Designing a minibinder against a type 1 pili tip component

This site on a type 1 pili tip component posed a problem of mixed chemistry. Its helices offered nonpolar side chains to cover, while nearby strands and loops set acidic and basic groups close together, so a charge suited to one neighbour could repel the next. The starting binder was a helical protein of 94 residues.

Target sequence: MTSNLIKNMLADWEQKSTNAKEQVSTSIVLNKADLIKVDALAESYQLPAADLLANLINTALREVEVQIPYVAGTRVIRTEEGDPIYEDIGRTPGYLAAKARLKSGS

Starting binder: QSARERLEDLVENAMILMNNPNFRRRLRRAARRGGIRGFAEVAAEFIAESIGLREEREEFEELLQEEFEAEPELYEQFIQILEEEEAAEAAAAQ

Backbone model:
């Protein structure tokens, strides 16, 4: 299941297709070895390196999102049919709230 | 934020929340009892609580229900995940 994100990304590259979203420019420092891999992939798939890098970052973020573990706390936030539902004390609630705030422009 | 962008965020957040076994269990029950409508209600509740926008829960529910009715294949993707996780849970209990 989790490998489907990469498989789909590679399939898009074969069709020379990339996701078009709102874009902003920023600067990052990369390991030289990583940039060589990005450039080699871009040459092999005949796509702009910047587009591949952006797509790799998007795909990695999606993978991180699905991998954040639920961590049950001790506080019951709700009861369903007699079953307690515990607070998630992992990273998911804070991540979702922060993402929502940042999309609203602070 | 456009209506399409809000809907994309809701679907994305629902997918992220699939890491929560309580969410999965409630979604399974709701989907079995009420299909898309039941699913959308539970997903909207969990999303609204997670991002601190409880008063928008009913709007989230309507948006999710409309999207799943318009794109039933997206709804079936969530159902497939729920079934796969239920089977995995049953196997681990053996």

Every structure and outcome here was computed, with no binding measurements behind it. Each trial was built on and compared with the best design up to that point, called the parent.

1. The first substitution was Glu71→Met, at a binder loop residue that had no lasting contact with the target. Predicted affinity was essentially unchanged, and the starting design remained the parent. The model could not place this variant reliably, so there were no contacts to interpret.

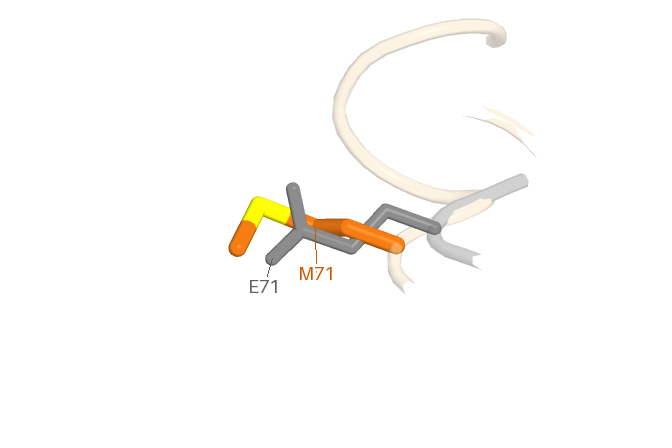
Glu71→Met, with no target residue near enough to draw; close-ups show old side chains in gray, new ones in orange and target residues in blue. In every panel, a dashed line is a polar contact in that particular model; the discussion ignores those that don't recur across predictions.

2. Glu8→Asp in the binder's first helix came with Glu49→Gln in its third. The glutamates had formed salt bridges to target Lys21 and Arg78, respectively. The pair made little difference to predicted binding and was not kept. Asp8 lost touch with the target and Gln49 only grazed target Ile77 and Arg78, suggesting that neither bridge contributed much at this stage.

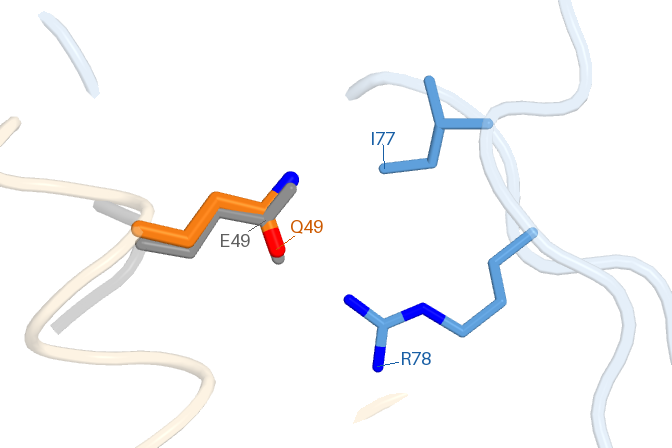
Glu49→Gln beside target Ile77 and Arg78.

3. Met15→Ile in the binder's first helix was combined with Asn19→Pro in the following loop. Met15 had made no persistent contact, while Asn19 had hydrogen-bonded to target Thr92 and the backbone of target Ile68. Predicted affinity increased greatly, and this design became the parent. Ile15 lay against target Met9, Leu10 and Trp13, and Pro19 against target Ile6 and Val66. Binder Glu8 gave up target Lys21 for a backbone hydrogen bond with Trp13, and binder Glu5 reached target Asn19. Covering this hydrophobic patch with compact side chains probably drove the gain, though neither substitution was tested alone.

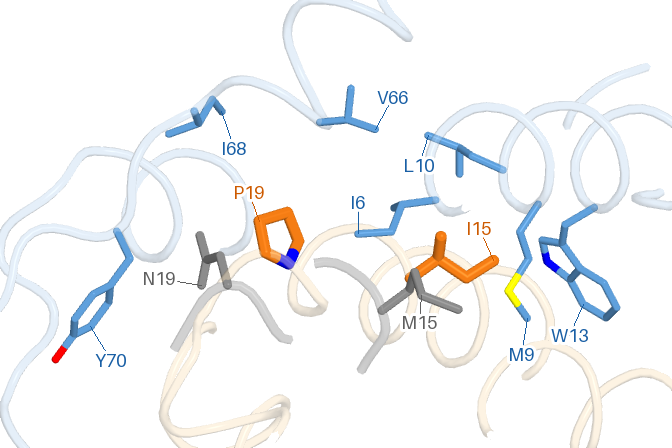
Asn19→Pro and Met15→Ile with target Ile6, Met9, Leu10, Trp13 and Val66.

4. Glu8→Arg was paired with Asn22→Arg in the binder's second helix. In the new parent, Glu8 rested against target Trp13, Ser17 and Thr18 and hydrogen-bonded to target Thr18 and Asn19, including their backbone; Asn22 hydrogen-bonded to target Tyr70. The variant was far less likely to bind, by the model, and was discarded. Arg8 kept only the backbone hydrogen bond with Trp13, while Arg22 leaned on target Tyr70 and Tyr86 without bonding to them. Arginine cannot replace a carboxylate as a hydrogen-bond acceptor, which may explain part of the loss.

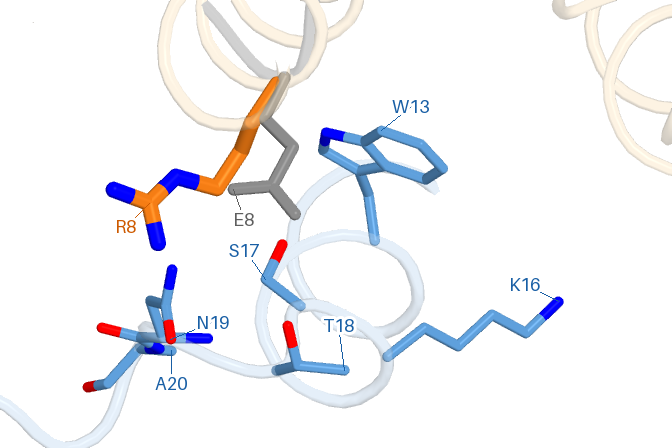
Glu8→Arg near target Trp13, Ser17, Thr18 and Asn19.

5. Glu8→Asp was next made alone, shortening the binder side chain that bonded to target Thr18 and Asn19. It was predicted to weaken binding, so Glu8 stayed. Asp8 hydrogen-bonded to target Ser17 and the Thr18 backbone but no longer reached Asn19. With the charge preserved, length was the likely issue. The same substitution had been tolerated in trial 2, before Glu8 occupied this polar niche.

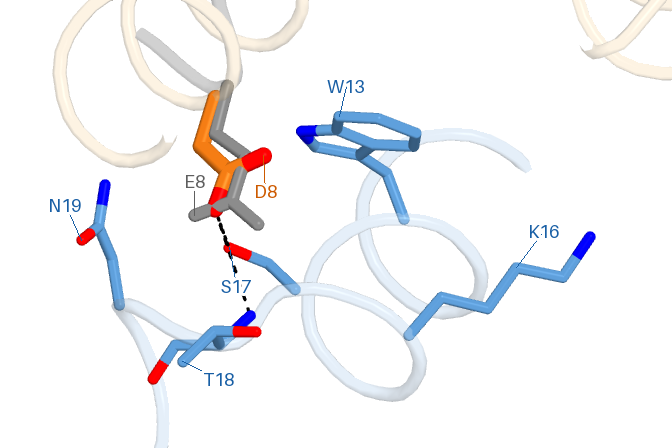
Glu8→Asp alongside target Trp13, Ser17, Thr18 and Asn19.

6. Asn13→Asp accompanied the reversion Ile15→Met, both in the binder's first helix. Asn13 had touched target Leu96 and hydrogen-bonded to target Lys99, and Ile15 had covered target Met9, Leu10 and Trp13. The combination was expected to hurt badly and was dropped. Asp13 gained a salt bridge to Lys99, but Met15 lay toward target Ile6 and Met9, leaving Leu10 and Trp13. Binder Glu8 also lost its backbone bond with Trp13. Poorer nonpolar packing plausibly outweighed the new ion pair, although Asp13 may have carried its own cost.

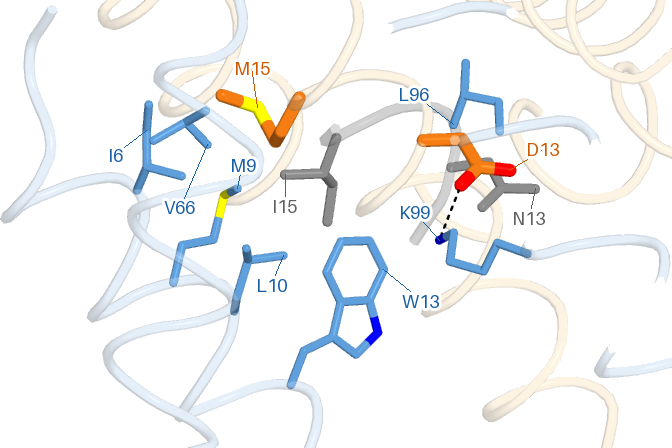
Ile15→Met and Asn13→Asp with target Met9, Leu10, Trp13, Leu96 and Lys99.

7. The substitutions were Ile16→Phe in the binder's first helix and Asn20→Arg in the adjoining loop. Ile16 had sat against target Glu65 and Leu96, and Asn20 against target Tyr70. Predicted affinity fell sharply, and the parent stood. No dependable binding arrangement emerged, so crowding by the larger side chains was only a conjecture.

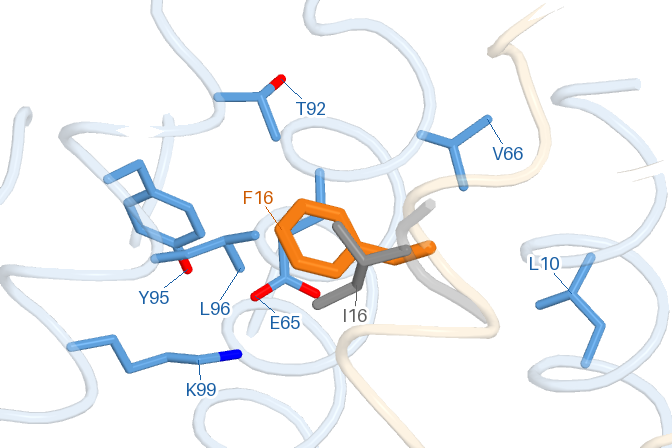
Ile16→Phe amid target Leu10, Glu65, Val66, Tyr95 and Leu96.

8. Ile15→Met returned, now with Leu74→Lys in the binder's fifth helix. Both original residues had touched target Trp13, and Ile15 also met target Met9 and Leu10. The model made this variant much less likely to bind, and it was set aside. The binder moved on the target, leaving Met15 brushing target Met1 and Val66, and Lys74 without a regular partner. Taking both hydrophobic contacts away from Trp13 probably loosened the interface.

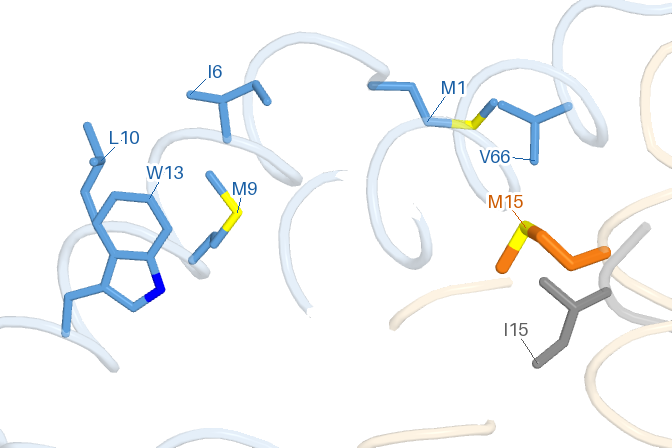
Ile15→Met with target Met1, Met9, Leu10, Trp13 and Val66.

9. Arg25→Ser in the binder's second helix was joined by Glu85→Met in its fifth. Arg25 had hydrogen-bonded to the backbone of target Pro84, and Glu85 to target Thr2. Together they were predicted to weaken binding severely and were not retained. The binder settled differently, with Ser25 out of contact and Met85 just skimming target Val66. The lost hydrogen bonds may have helped position it, but their contributions could not be separated.

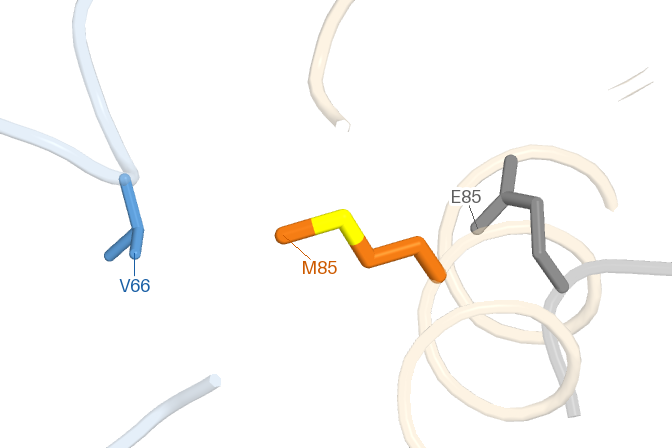
Glu85→Met near target Val66, with the old binder superimposed on the new pose.

10. Arg26→Thr was made alone in the binder's second helix. Arg26 had touched target Ile85 and formed a salt bridge with target Glu80, but also lay near the positive charge of target Arg78. The substitution was expected to help, and the variant became the parent. Thr26 nestled against Arg78, while binder Arg33 picked up a salt bridge to Glu80. A small neutral residue apparently relieved the repulsion without leaving the target's acid unpaired.

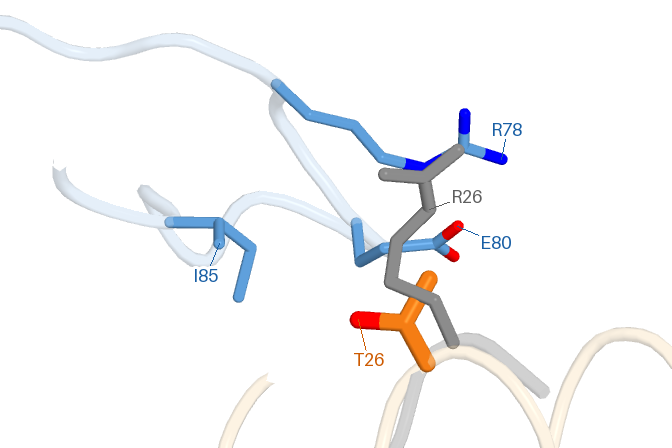
Arg26→Thr facing target Arg78, Glu80 and Ile85.

11. Ile15→Phe was tried with Arg54→Gln in the binder's fourth helix. Ile15 had fitted against target Met9, Leu10 and Trp13, while Arg54 sat near the similarly charged target Arg75. Predicted affinity decreased steeply, and neither was kept. The binder shifted, neither new residue held a contact, and binder Glu8 came away from Trp13. Phenylalanine was probably the wrong shape for this patch, and any relief of repulsion at position 54 did not compensate.

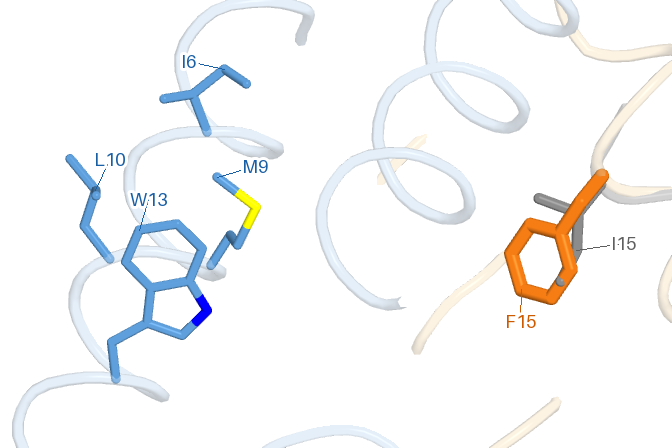
Ile15→Phe by target Ile6, Met9, Leu10 and Trp13.

12. Glu12→Asp in the binder's first helix was coupled with Glu41→Met in its third. Glu12 had touched target Leu10 and bridged target Lys99 and Lys103, despite the nearby target Glu14; Glu41 had paired with target Arg78. The changes were expected to hurt substantially, leaving the parent in place. Asp12 kept Lys99 but traded Lys103 for target Arg62 and lay near target Glu65, while Met41 found no partner. Shorter reach and the lost Arg78 bridge could both have contributed.

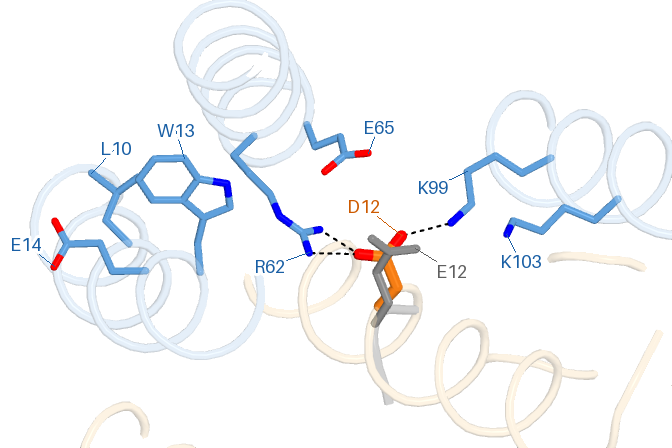
Glu12→Asp among target Glu14, Arg62, Glu65, Lys99 and Lys103.

13. Glu71→Met was revisited together with Glu85→Asp. By now binder Glu71 formed a salt bridge with target Lys16, while binder Glu85 made only glancing contact with target Thr2. The pair was predicted to strengthen binding, and both passed into the new parent. Met71 lightly touched target Trp13, and Asp85 remained at the fringe of Thr2. These faint contacts did not explain the gain, and Met71 alone had been neutral in the starting design.

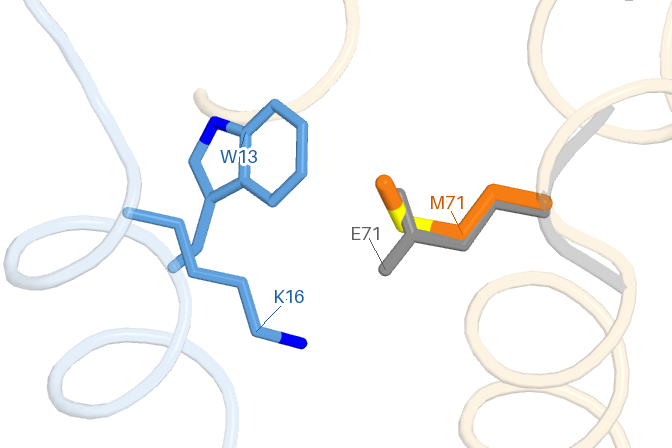
Glu71→Met near target Trp13 and Lys16.

14. Glu12→Trp and Pro19→Tyr put aromatic rings into the binder's first helix and the loop after it. Glu12 had paired with target Lys99 and Lys103, and Pro19 had rested on target Ile6 and Val66. Binding became far less likely, by the model, and the variant was abandoned. It could not be positioned with confidence, so lost charge pairing and excess bulk remained possibilities only.

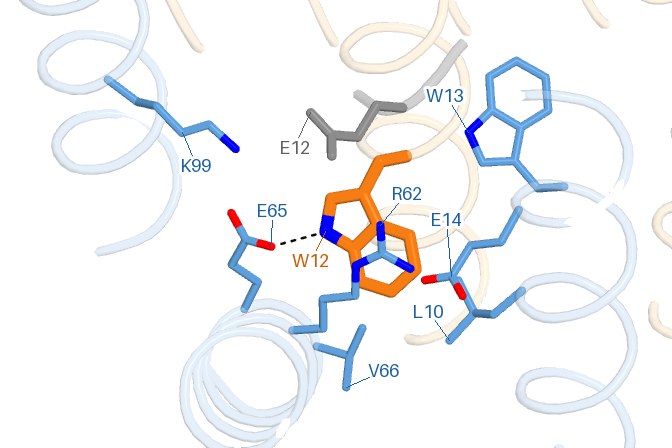
Glu12→Trp surrounded by target Leu10, Trp13, Glu14, Glu65 and Lys99.

15. Asn22→Arg was combined with the reversion Asp85→Glu. Binder Asn22 had hydrogen-bonded to target Tyr70 and touched target Ile85, while binder Asp85 grazed target Thr2. Predicted affinity dropped markedly, and the parent was retained. Glu85 behaved much as Asp85 had, but Arg22 kept its nonpolar contacts without the hydrogen bond, and binder Asp9 lost its bond to target Asn19. The echo of trial 4 pointed to Arg22, though it was never tested alone.

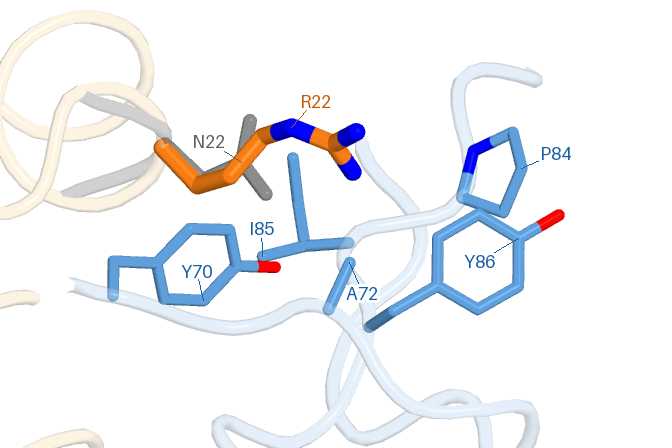
Asn22→Arg beside target Tyr70, Ile85 and Tyr86.

16. Glu12→Asp was paired with Ile81→Val in the binder's fifth helix. Glu12 had bridged target Lys99 and Lys103, and Ile81 had contacted target Leu5, Ile6 and Met9. Shortening both was predicted to weaken binding, and the variant was not adopted. Asp12 no longer reached Lys103, as in trial 12, and Val81 lost Ile6. Either loss of reach could have been responsible.

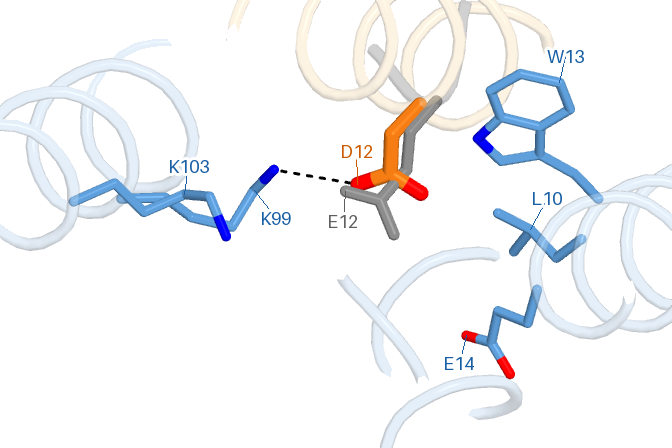
Glu12→Asp with target Glu14, Lys99 and Lys103.

The best design overall came from trial 13 and carried Met15→Ile, Asn19→Pro, Arg26→Thr, Glu71→Met and Glu85→Asp. Its interface was modelled with confidence, and its predicted affinity was far above that of the start.

Final binder: QSARERLEDLVENAIILMPNPNFRRTLRRAARRGGIRGFAEVAAEFIAESIGLREEREEFEELLQEEFEAMPELYEQFIQILEEDEAAEAAAAQ

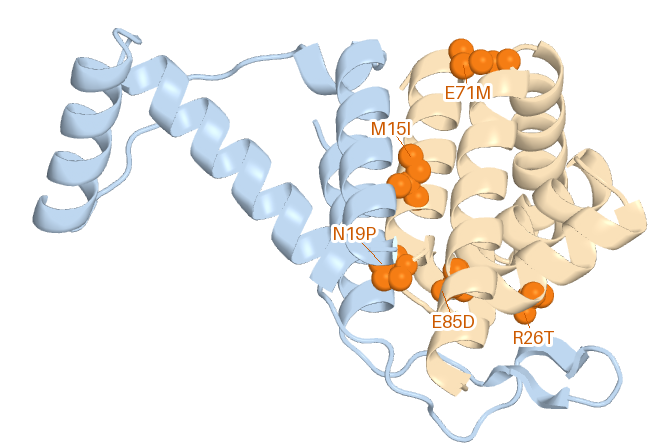
The final complex, with the target pale blue, the binder pale orange and side chains that differ from the start as orange spheres.

The predictions favored a binder that covered the target's hydrophobic patch at Leu5, Ile6, Met9, Leu10, Trp13 and Val66 with closely fitting aliphatic side chains. Binder Ile15 and Pro19 did this, supported by Leu74 and Ile81, while Ile16 extended the cover to target Leu96.

Around that patch, the model preferred full-length glutamates at binder position 8, to hydrogen-bond with the target's Ser17–Asn19 stretch, and at 12, to reach both target Lys99 and Lys103. It favored a neutral hydrogen-bonding residue at binder position 22 for target Tyr70, and a small uncharged one at 26 beside target Arg78, with binder acids pairing with that arginine.

The clearest things to avoid, each shown by a single substitution, were aspartate at binder position 8 and arginine at 26. On the less certain evidence of paired changes, the predictions also disfavored aromatic residues at binder positions 12, 15, 16 and 19, methionine at 15, aspartate at 12, and arginine at 8 or 22.